A binder at this site on the colanic acid biosynthesis acetyltransferase WcaF from Phycisphaerae faces a mixed chemical problem. The surface is mostly loops, where positively charged arginines, exposed backbone and hydrophobic side chains lie close together, each needing a different partner. All structures and binding effects here are model predictions, not experimental findings.

Target: MILLRRCFWRCIGRLLFRCSPHPTYGYRRLLLKLAGMRQGRNVRFRRSVDIDHPWNISIGDLTMIGDDVLMRASAPIRIGARCVISQYCTLLTSTRETAPSEIMIEDDCWVATDSLVLPGARLEDGVVVGARAMVEGHLPGWQIATGEPAVARRERVLNTGS

Starting binder, 82 residues: DEEFEDNVWFFLAEFIVYGVDSKEALSELAKDNFGGDKAKVKKVIKILEEILKNGSPSSRFRKFSKESIKKAIKALKEYLKQ

A model of the two together, with the target as the first chain:
Amino acid sequence: MILLRRCFWRCIGRLLFRCSPHPTYGYRRLLLKLAGMRQGRNVRFRRSVDIDHPWNISIGDLTMIGDDVLMRASAPIRIGARCVISQYCTLLTSTRETAPSEIMIEDDCWVATDSLVLPGARLEDGVVVGARAMVEGHLPGWQIATGEPAVARRERVLNTGS
Amino acid sequence: DEEFEDNVWFFLAEFIVYGVDSKEALSELAKDNFGGDKAKVKKVIKILEEILKNGSPSSRFRKFSKESIKKAIKALKEYLKQ
């Protein structure tokens, strides 16, 4: 029941999550699933992650959400598989100046330390966002984007084997 | 053994993303992912060396550059000398 999930998270789930022992990644996954978050396999959340509306969030396989990441999901936040959201990042689906708009982060993205992802941002597969960047709008895949606002600068280097 | 490979992936992701540059930070990362077990660290080094030589057996390791993997191997080898 949708209402019970939201009450659970607001009343006690956030506290249980924040007070959990560091290595208990499975426990934190369970708490967020009970709160309505859709998760792939073996997603990791640090206990200092701050999420207001887990029921609006979906996260794919093997994605890691680092320390003190702030997720404000007034509109949906969708994150793909094998992504890294580094420490101190902020994902906002609404601001004082914009209507709520979803954030879409595709597979294999890396959002580096202390970056801000604004409402309506779309990161295609394989985007790397540099540290302390501000992401607004659409970033093309397999590129490294930096700055405020973040813009694609150069291609991402991959280890494809030979 | 899927969980061990997941932990190797997370080690690489954190090593590269957080820019691990001290013995304390590396020790904490190894403890977090491998329990500080030096035998497991030796296995990780072998897996990473295999990836450098033959490429990644799965898509999840392809995003890590050869340079980053080499840095991780060097750091783990120095960790073992303690």
């Amino acid at each position: 029941m949708i209402l019970l999930r939201r009450c659970f998270w607001r009343c006690i789930g956030r506290l249980l999550f924040r007070c959990s022992p560091h290595p208990t990644y499975g426990y934190r996954r369970l708490l967020l699933k009970l709160a309505g978050m859709r998760q792939g396999r073996n997603v990791r959340f640090r206990r200092s992650v701050d999420i207001d509306h887990p029921w609006n969030i979906s996260i794919g396989d093997l994605t890691m959400i680092g320390d003190d990441v702030l997720m404000r999901a007034s509109a949906p936040i969708r994150i793909g598989a094998r992504c890294v959201i580094s420490q101190y990042c902020t994902l906002l689906t609404s601001t004082r100046e914009t209507a709520p708009s979803e954030i879409m982060i595709e597979d294999d993205c890396w959002v580096a330390t202390d970056s801000l992802v604004l409402p309506g941002a779309r990161l295609e597969d394989g985007v790397v966002v540099g540290a302390r960047a501000m992401v607004e709008g659409h970033l093309p895949g397999w590129q490294i984007a930096t700055g405020e606002p973040a813009v694609a600068r150069r291609e991402r280097v991959l280890n494809t084997g030979s | 053994d899927e969980e061990f490979e997941d932990n190797v992936w997370f080690f690489l992701a954190e090593f590269i993303v957080y820019g691990v540059d001290s013995k304390e930070a590396l020790s904490e990362l190894a403890k977090d992912n491998f329990g500080g077990d030096k035998a497991k660290v030796k296995k990780v080094i072998k897996i990473l060396e295999e990836i450098l030589k033959n490429g990644s057996p799965s898509s999840r390791f392809r995003k890590f550059s050869k340079e980053s993997i080499k840095k991780a191997i060097k750091a783990l080898k120095e960790y073992l000398k303690q």

Each variant is built on the template, the best design so far, and compared with it.

## Variant 1

The swaps are p.Phe10Leu + p.Phe64Met. Binder Phe10, in helix 1, lies against target Asn42, Arg44, Leu62 and Met64, while the loop residue Phe64 grazes target Asn159. The variant is predicted to bind less tightly than the template. It has no reliable placement on the target. Losing the broad ring at position 10 is a plausible cause, though either swap could contribute.

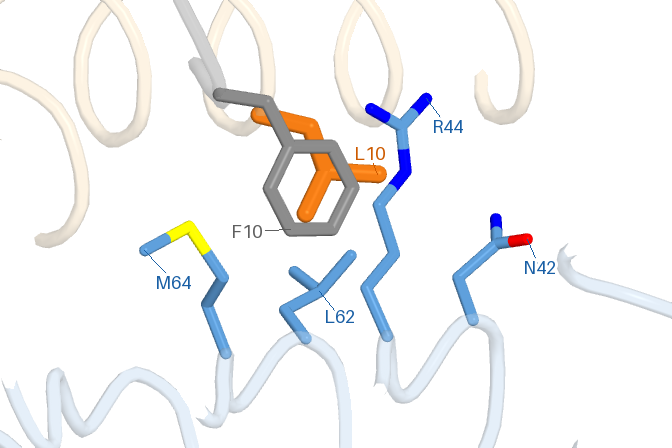
The p.Phe10Leu swap beside target Asn42, Arg44, Leu62 and Met64, with the old side chain gray, the new one orange and target residues blue. In every panel, a dashed line is a polar contact in that particular model; some don't hold up in repeat predictions, and the text doesn't count them.

## Variant 2

In p.Asp6Asn + p.Ala13Thr, both swaps fall in helix 1. Asp6 forms a salt bridge with target Arg41, hydrogen-bonds to Asn42 and touches Leu62; Ala13 brushes target Val84. Versus the template, this is expected to be the weaker binder. Its position is uncertain. Asparagine keeps aspartate's shape without its charge, which may matter beside Arg41, but threonine also adds a branch that helices tolerate poorly.

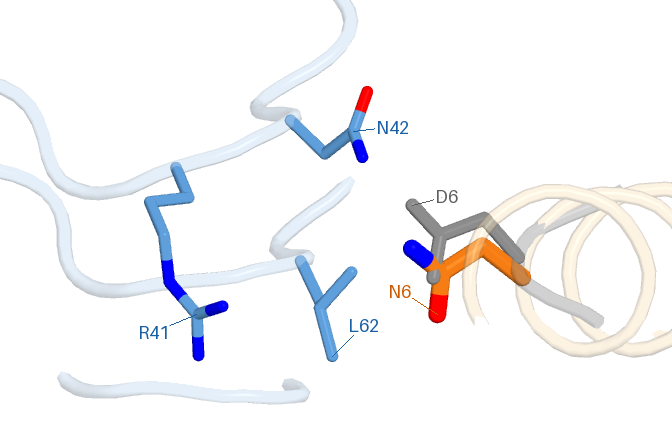
The p.Asp6Asn swap with target Arg41, Asn42 and Leu62.

## Variant 3

The swap p.Ile69Met alters a helix 4 residue that only skims target Asn159. The predicted hold is neither appreciably firmer nor looser, so the template stays. Met69 makes the same faint contact, suggesting a peripheral position. Elsewhere, binder Glu14 gains a salt bridge with target Arg44, without evident benefit.

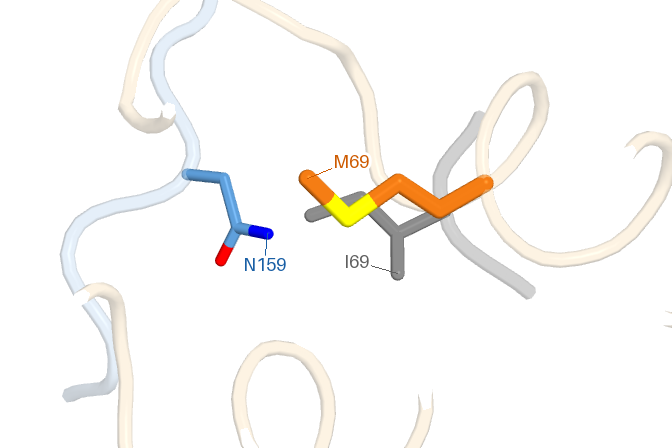
The p.Ile69Met swap with target Asn159.

## Variant 4

With p.Phe10Leu + p.Val17Ile, the binder gives up the ring beside target Leu62 and Met64 and enlarges Val17, a helix 1 residue touching target Val84, Ser86 and Trp110. It is predicted to bind worse than the template. No dependable arrangement emerges. Leu10 is shared with variant 1, which casts suspicion on it and leaves Ile17 hard to judge.

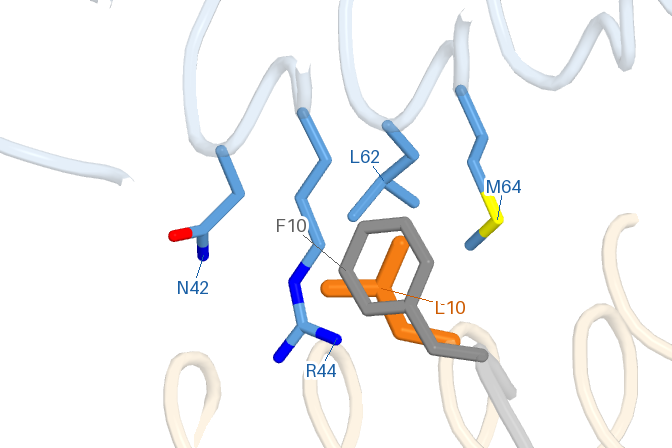
The p.Phe10Leu swap with target Asn42, Arg44, Leu62 and Met64.

## Variant 5

The pair p.Asp6Asn + p.Phe10Met replaces both the partner of target Arg41 and the ring beside target Met64. The prediction against the template: weaker. The docking is unresolved. Flexible methionine may be a poor substitute for a flat ring, but the missing charge could equally explain the result.

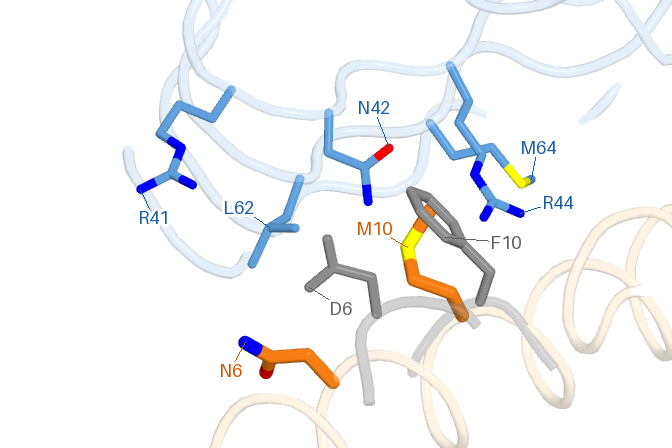
The p.Asp6Asn + p.Phe10Met swaps with target Arg41, Asn42, Arg44, Leu62 and Met64.

## Variant 6

Helix 1 is altered by p.Glu14Arg + p.Tyr18Lys. Glu14 pairs with target Arg46 and touches Met64, and Tyr18 rests against target Gln87. The predicted grip is loosened. The model cannot seat this variant with confidence. Added positive charge near Arg46 could turn attraction into repulsion, and an aromatic contact is removed too.

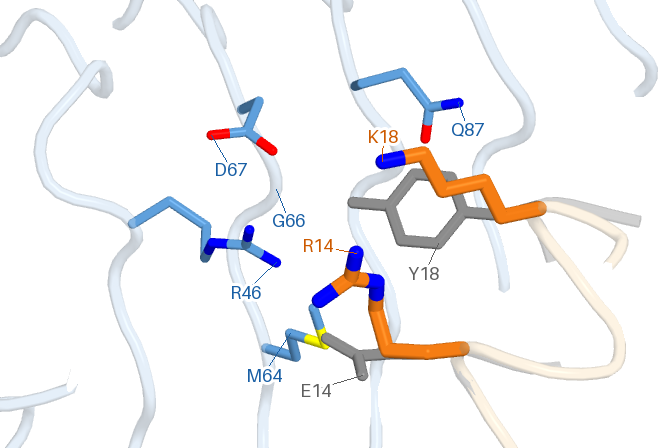
The p.Glu14Arg + p.Tyr18Lys swaps with target Arg46, Met64, Asp67 and Gln87.

## Variant 7

On its own, p.Asp6Tyr replaces the carboxylate that engages target Arg41 and Asn42. The modelled complex is less tightly bound than the template's. Its geometry is uncertain, but the loss can be assigned to position 6. Tyrosine is both neutral and bulky, so lost charge, crowding or both may be responsible.

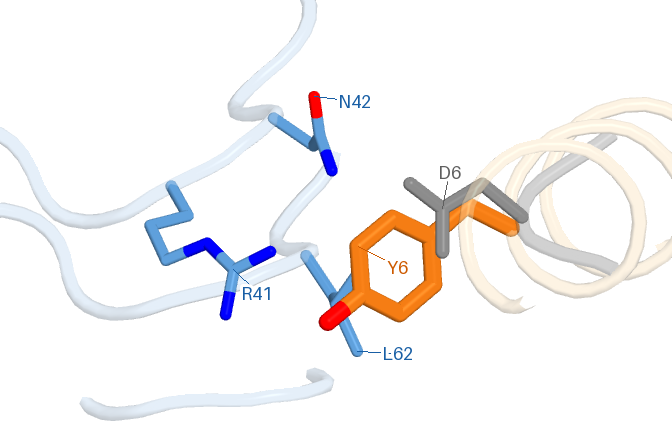
The p.Asp6Tyr swap with target Arg41, Asn42 and Leu62.

## Variant 8

In p.Glu14Asp + p.Asn33Asp, the partner of target Arg46 is shortened, and helix 2's Asn33, which hydrogen-bonds to target Arg44, becomes acidic. This is predicted to be a weaker binder than the template. No trustworthy complex results. Extra negative charge is apparently not enough; Asp14 may fall short of Arg46, or Asp33 may fit poorly.

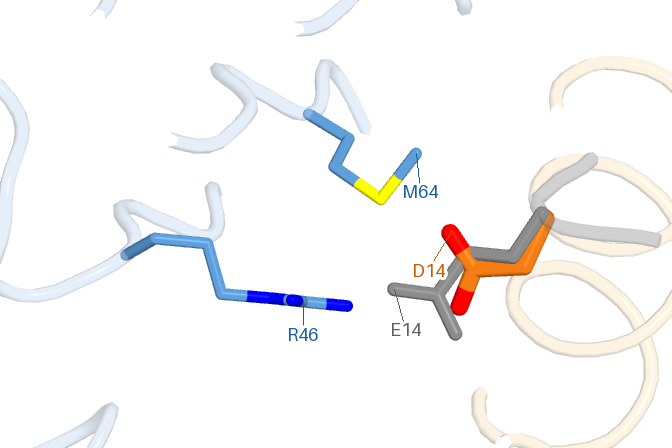
The p.Glu14Asp swap with target Arg46 and Met64.

## Variant 9

The swaps p.Asp6Gln + p.Lys66Asn change the acid facing target Arg41 and a helix 4 lysine lying against target Asn159. Judged against the template, the computed hold is looser. The binder's location is unclear. Asn66 may contribute, but asparagine, tyrosine and glutamine at position 6 all lack the charge that pairs with Arg41.

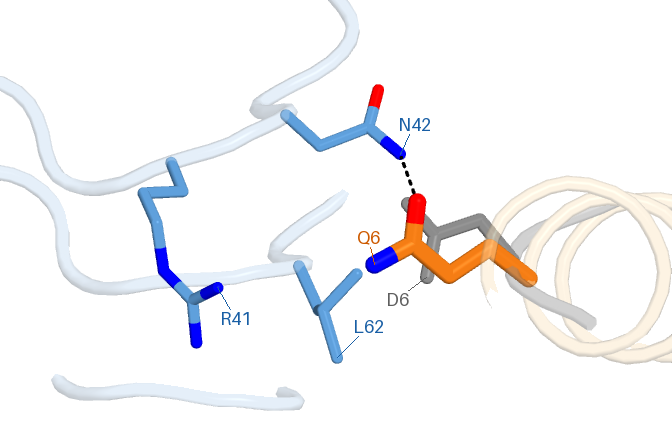
The p.Asp6Gln swap with target Arg41, Asn42 and Leu62.

## Variant 10

Given p.Phe10Tyr + p.Ala13Pro, the binder gains a hydroxyl on the ring beside target Leu62 and Met64, and loses the alanine near target Val84. It is expected to bind worse than the template. No convincing fit appears. Proline lacks a backbone NH and may distort helix 1, so this says little about tyrosine itself.

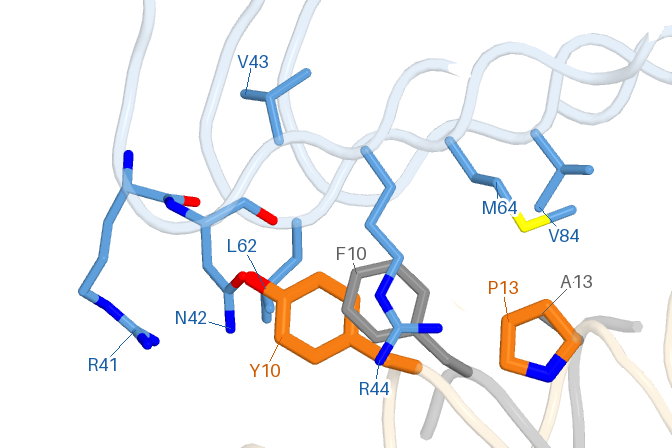
The p.Phe10Tyr + p.Ala13Pro swaps, laid onto the template's pose, with target Asn42, Arg44, Leu62, Met64 and Val84.

## Variant 11

The pair p.Phe10Leu + p.Ala13Leu shrinks the side chain against target Leu62 and Met64 and enlarges the one near target Val84. Against the template, it is predicted to be weaker. Its placement is again unreliable. Bulk added one helical turn away does not seem to replace the ring, and may itself crowd the interface.

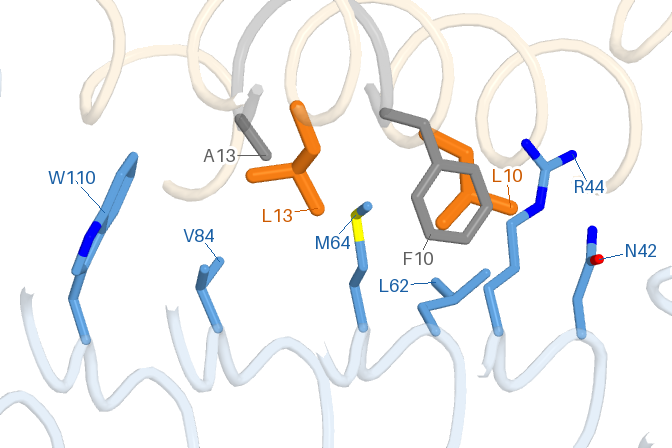
The p.Phe10Leu + p.Ala13Leu swaps with target Asn42, Arg44, Leu62, Met64, Val84 and Trp110.

## Variant 12

The binder is altered by p.Val17Met, where valine touches target Val84, Ser86 and Trp110. Its predicted grip is greatly tightened, and this becomes the template. Met17 keeps Ser86, trades Val84 and Trp110 for Met64 and Gly66, and makes a hydrogen bond to Gln87 involving the backbone. The long, unbranched side chain probably fills space beside the tiny glycine that valine cannot reach.

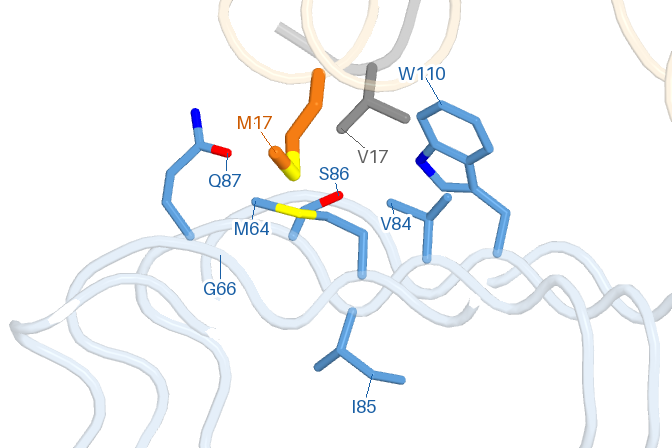
The p.Val17Met swap with target Met64, Gly66, Val84, Ser86, Gln87 and Trp110.

## Variant 13

The swaps are p.Phe10Ile + p.Ala13Glu. Phe10 covers the patch around target Leu62 and Met64, and Ala13 now rests against target Trp110. The variant is predicted to bind far less tightly than the template. No credible binding mode remains. Removing the ring and forcing a charge against tryptophan could each be costly.

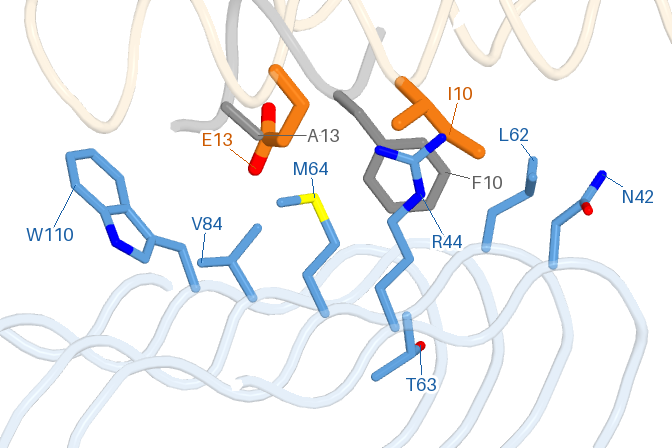
The p.Phe10Ile + p.Ala13Glu swaps with target Asn42, Arg44, Leu62, Met64, Val84 and Trp110.

## Variant 14

In a binder loop, p.Arg60Gln + p.Lys63Gln removes two positive charges. Arg60 sits near target Arg41. Lys63 hydrogen-bonds to the backbone of target Arg82, pairs with Asp108 and lies against Arg156. The variant is expected to be the stronger binder, and both swaps carry forward.

Gln60 touches target Leu62, while Gln63 keeps the backbone bond and hydrogen-bonds to Asp108 and Arg156. Binder Arg62 takes over the Asp108 salt bridge and contacts target Trp142. Relief of repulsion is a likely reason, helped by an amide's ability to both donate and accept hydrogen bonds, though neither swap is isolated.

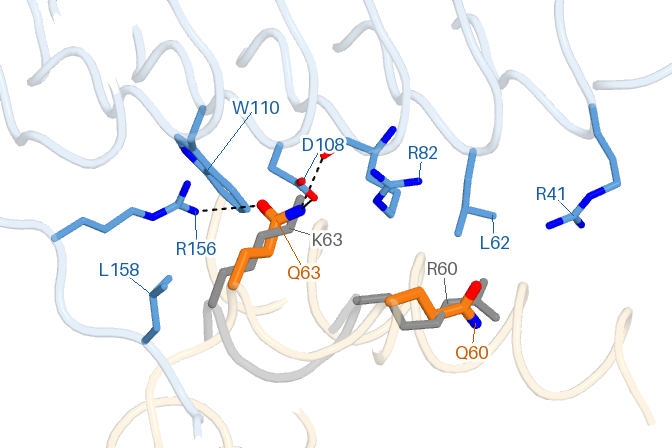
The p.Arg60Gln + p.Lys63Gln swaps with target Arg41, Leu62, Arg82, Asp108 and Arg156.

## Variant 15

The swaps p.Ser56Thr + p.Ser59Lys change loop serines: Ser56 grazes target Asn159, and Ser59 has no consistent partner. The predicted hold is firmer, making this the template.

Thr56 forms a backbone-to-backbone hydrogen bond with Asn159, and Lys59 lies along target Arg82 despite their like charges. Binder Trp9 gains a hydrogen bond to the backbone of target Leu62. Binder Arg62 moves from target Asp108 and Trp142 to Leu158 and Thr160, while binder Lys66 leaves Asn159. A better-seated loop may outweigh the repulsion, but credit belongs to the pair.

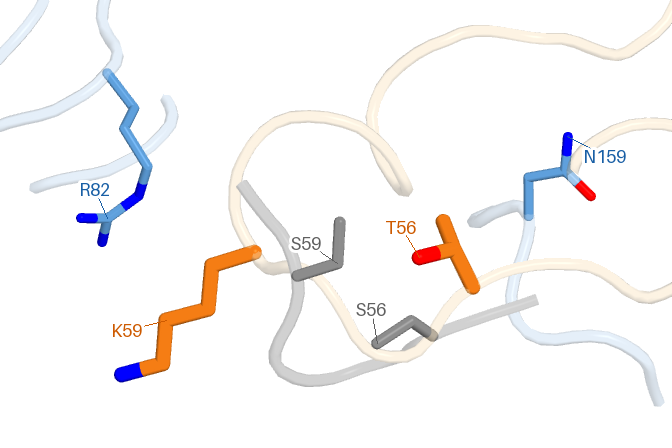
The p.Ser56Thr + p.Ser59Lys swaps with target Arg82 and Asn159.

## Variant 16

The swap p.Ile51Val trims a helix 3 residue in faint contact with target Asn159. The variant is predicted to bind worse than the template, so Ile51 stays. Val51 touches Asn159 just as lightly, yet hydrogen bonds from binder Trp9, Tyr18 and Thr56 to the backbone of target Leu62, Asp67 and Asn159, respectively, disappear. Binder Arg62 regains target Asp108 but also approaches Arg82. Local contacts do not explain this; isoleucine may support the binder's own fold.

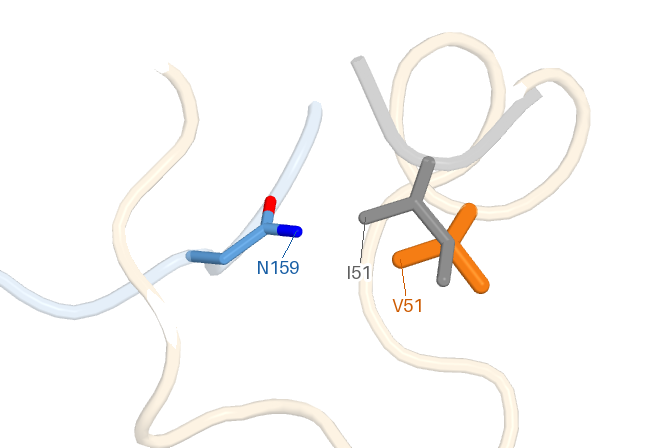
The p.Ile51Val swap with target Asn159.

## What this target wants

The best design is variant 15, carrying p.Val17Met + p.Ser56Thr + p.Ser59Lys + p.Arg60Gln + p.Lys63Gln. It is predicted to bind far better than the starting binder, with a confidently modelled interface.

Final binder: DEEFEDNVWFFLAEFIMYGVDSKEALSELAKDNFGGDKAKVKKVIKILEEILKNGTPSKQFRQFSKESIKKAIKALKEYLKQ

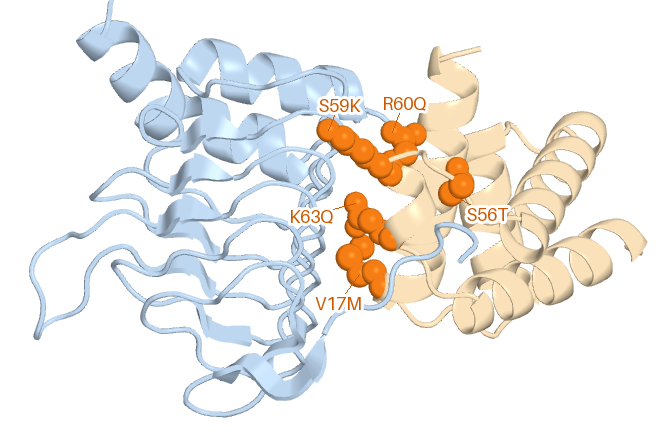
The whole final complex, with the target pale blue, the binder pale orange and side chains that differ from the start as orange spheres.

The predictions favor a first helix that meets target Arg41 and Arg46 with acids, binder Glu2 and Asp6 for the former and Glu14 for the latter, while Asn7 and Asn33 hydrogen-bond to target Arg44. They favor Phe10 over target Leu62 and Met64 and a small Ala13 against target Trp110, although neither position is varied alone. Binder Trp9 and Tyr18 add aromatic surface and bonds to the target's backbone. The clearest predicted gain comes from long, flexible Met17 reaching target Met64 and Gly66.

In the binder's loop, the predictions favor neutral amides at 60 and 63, Thr56 together with Lys59, and backbone bonds from positions 56 and 62 to target Asn159. They discourage neutralizing Asp6, losing the Phe10 ring, shortening or reversing the charge of Glu14, and trimming Ile51. Positive charge near the target's arginines deserves caution, but Lys59 suggests judging it position by position.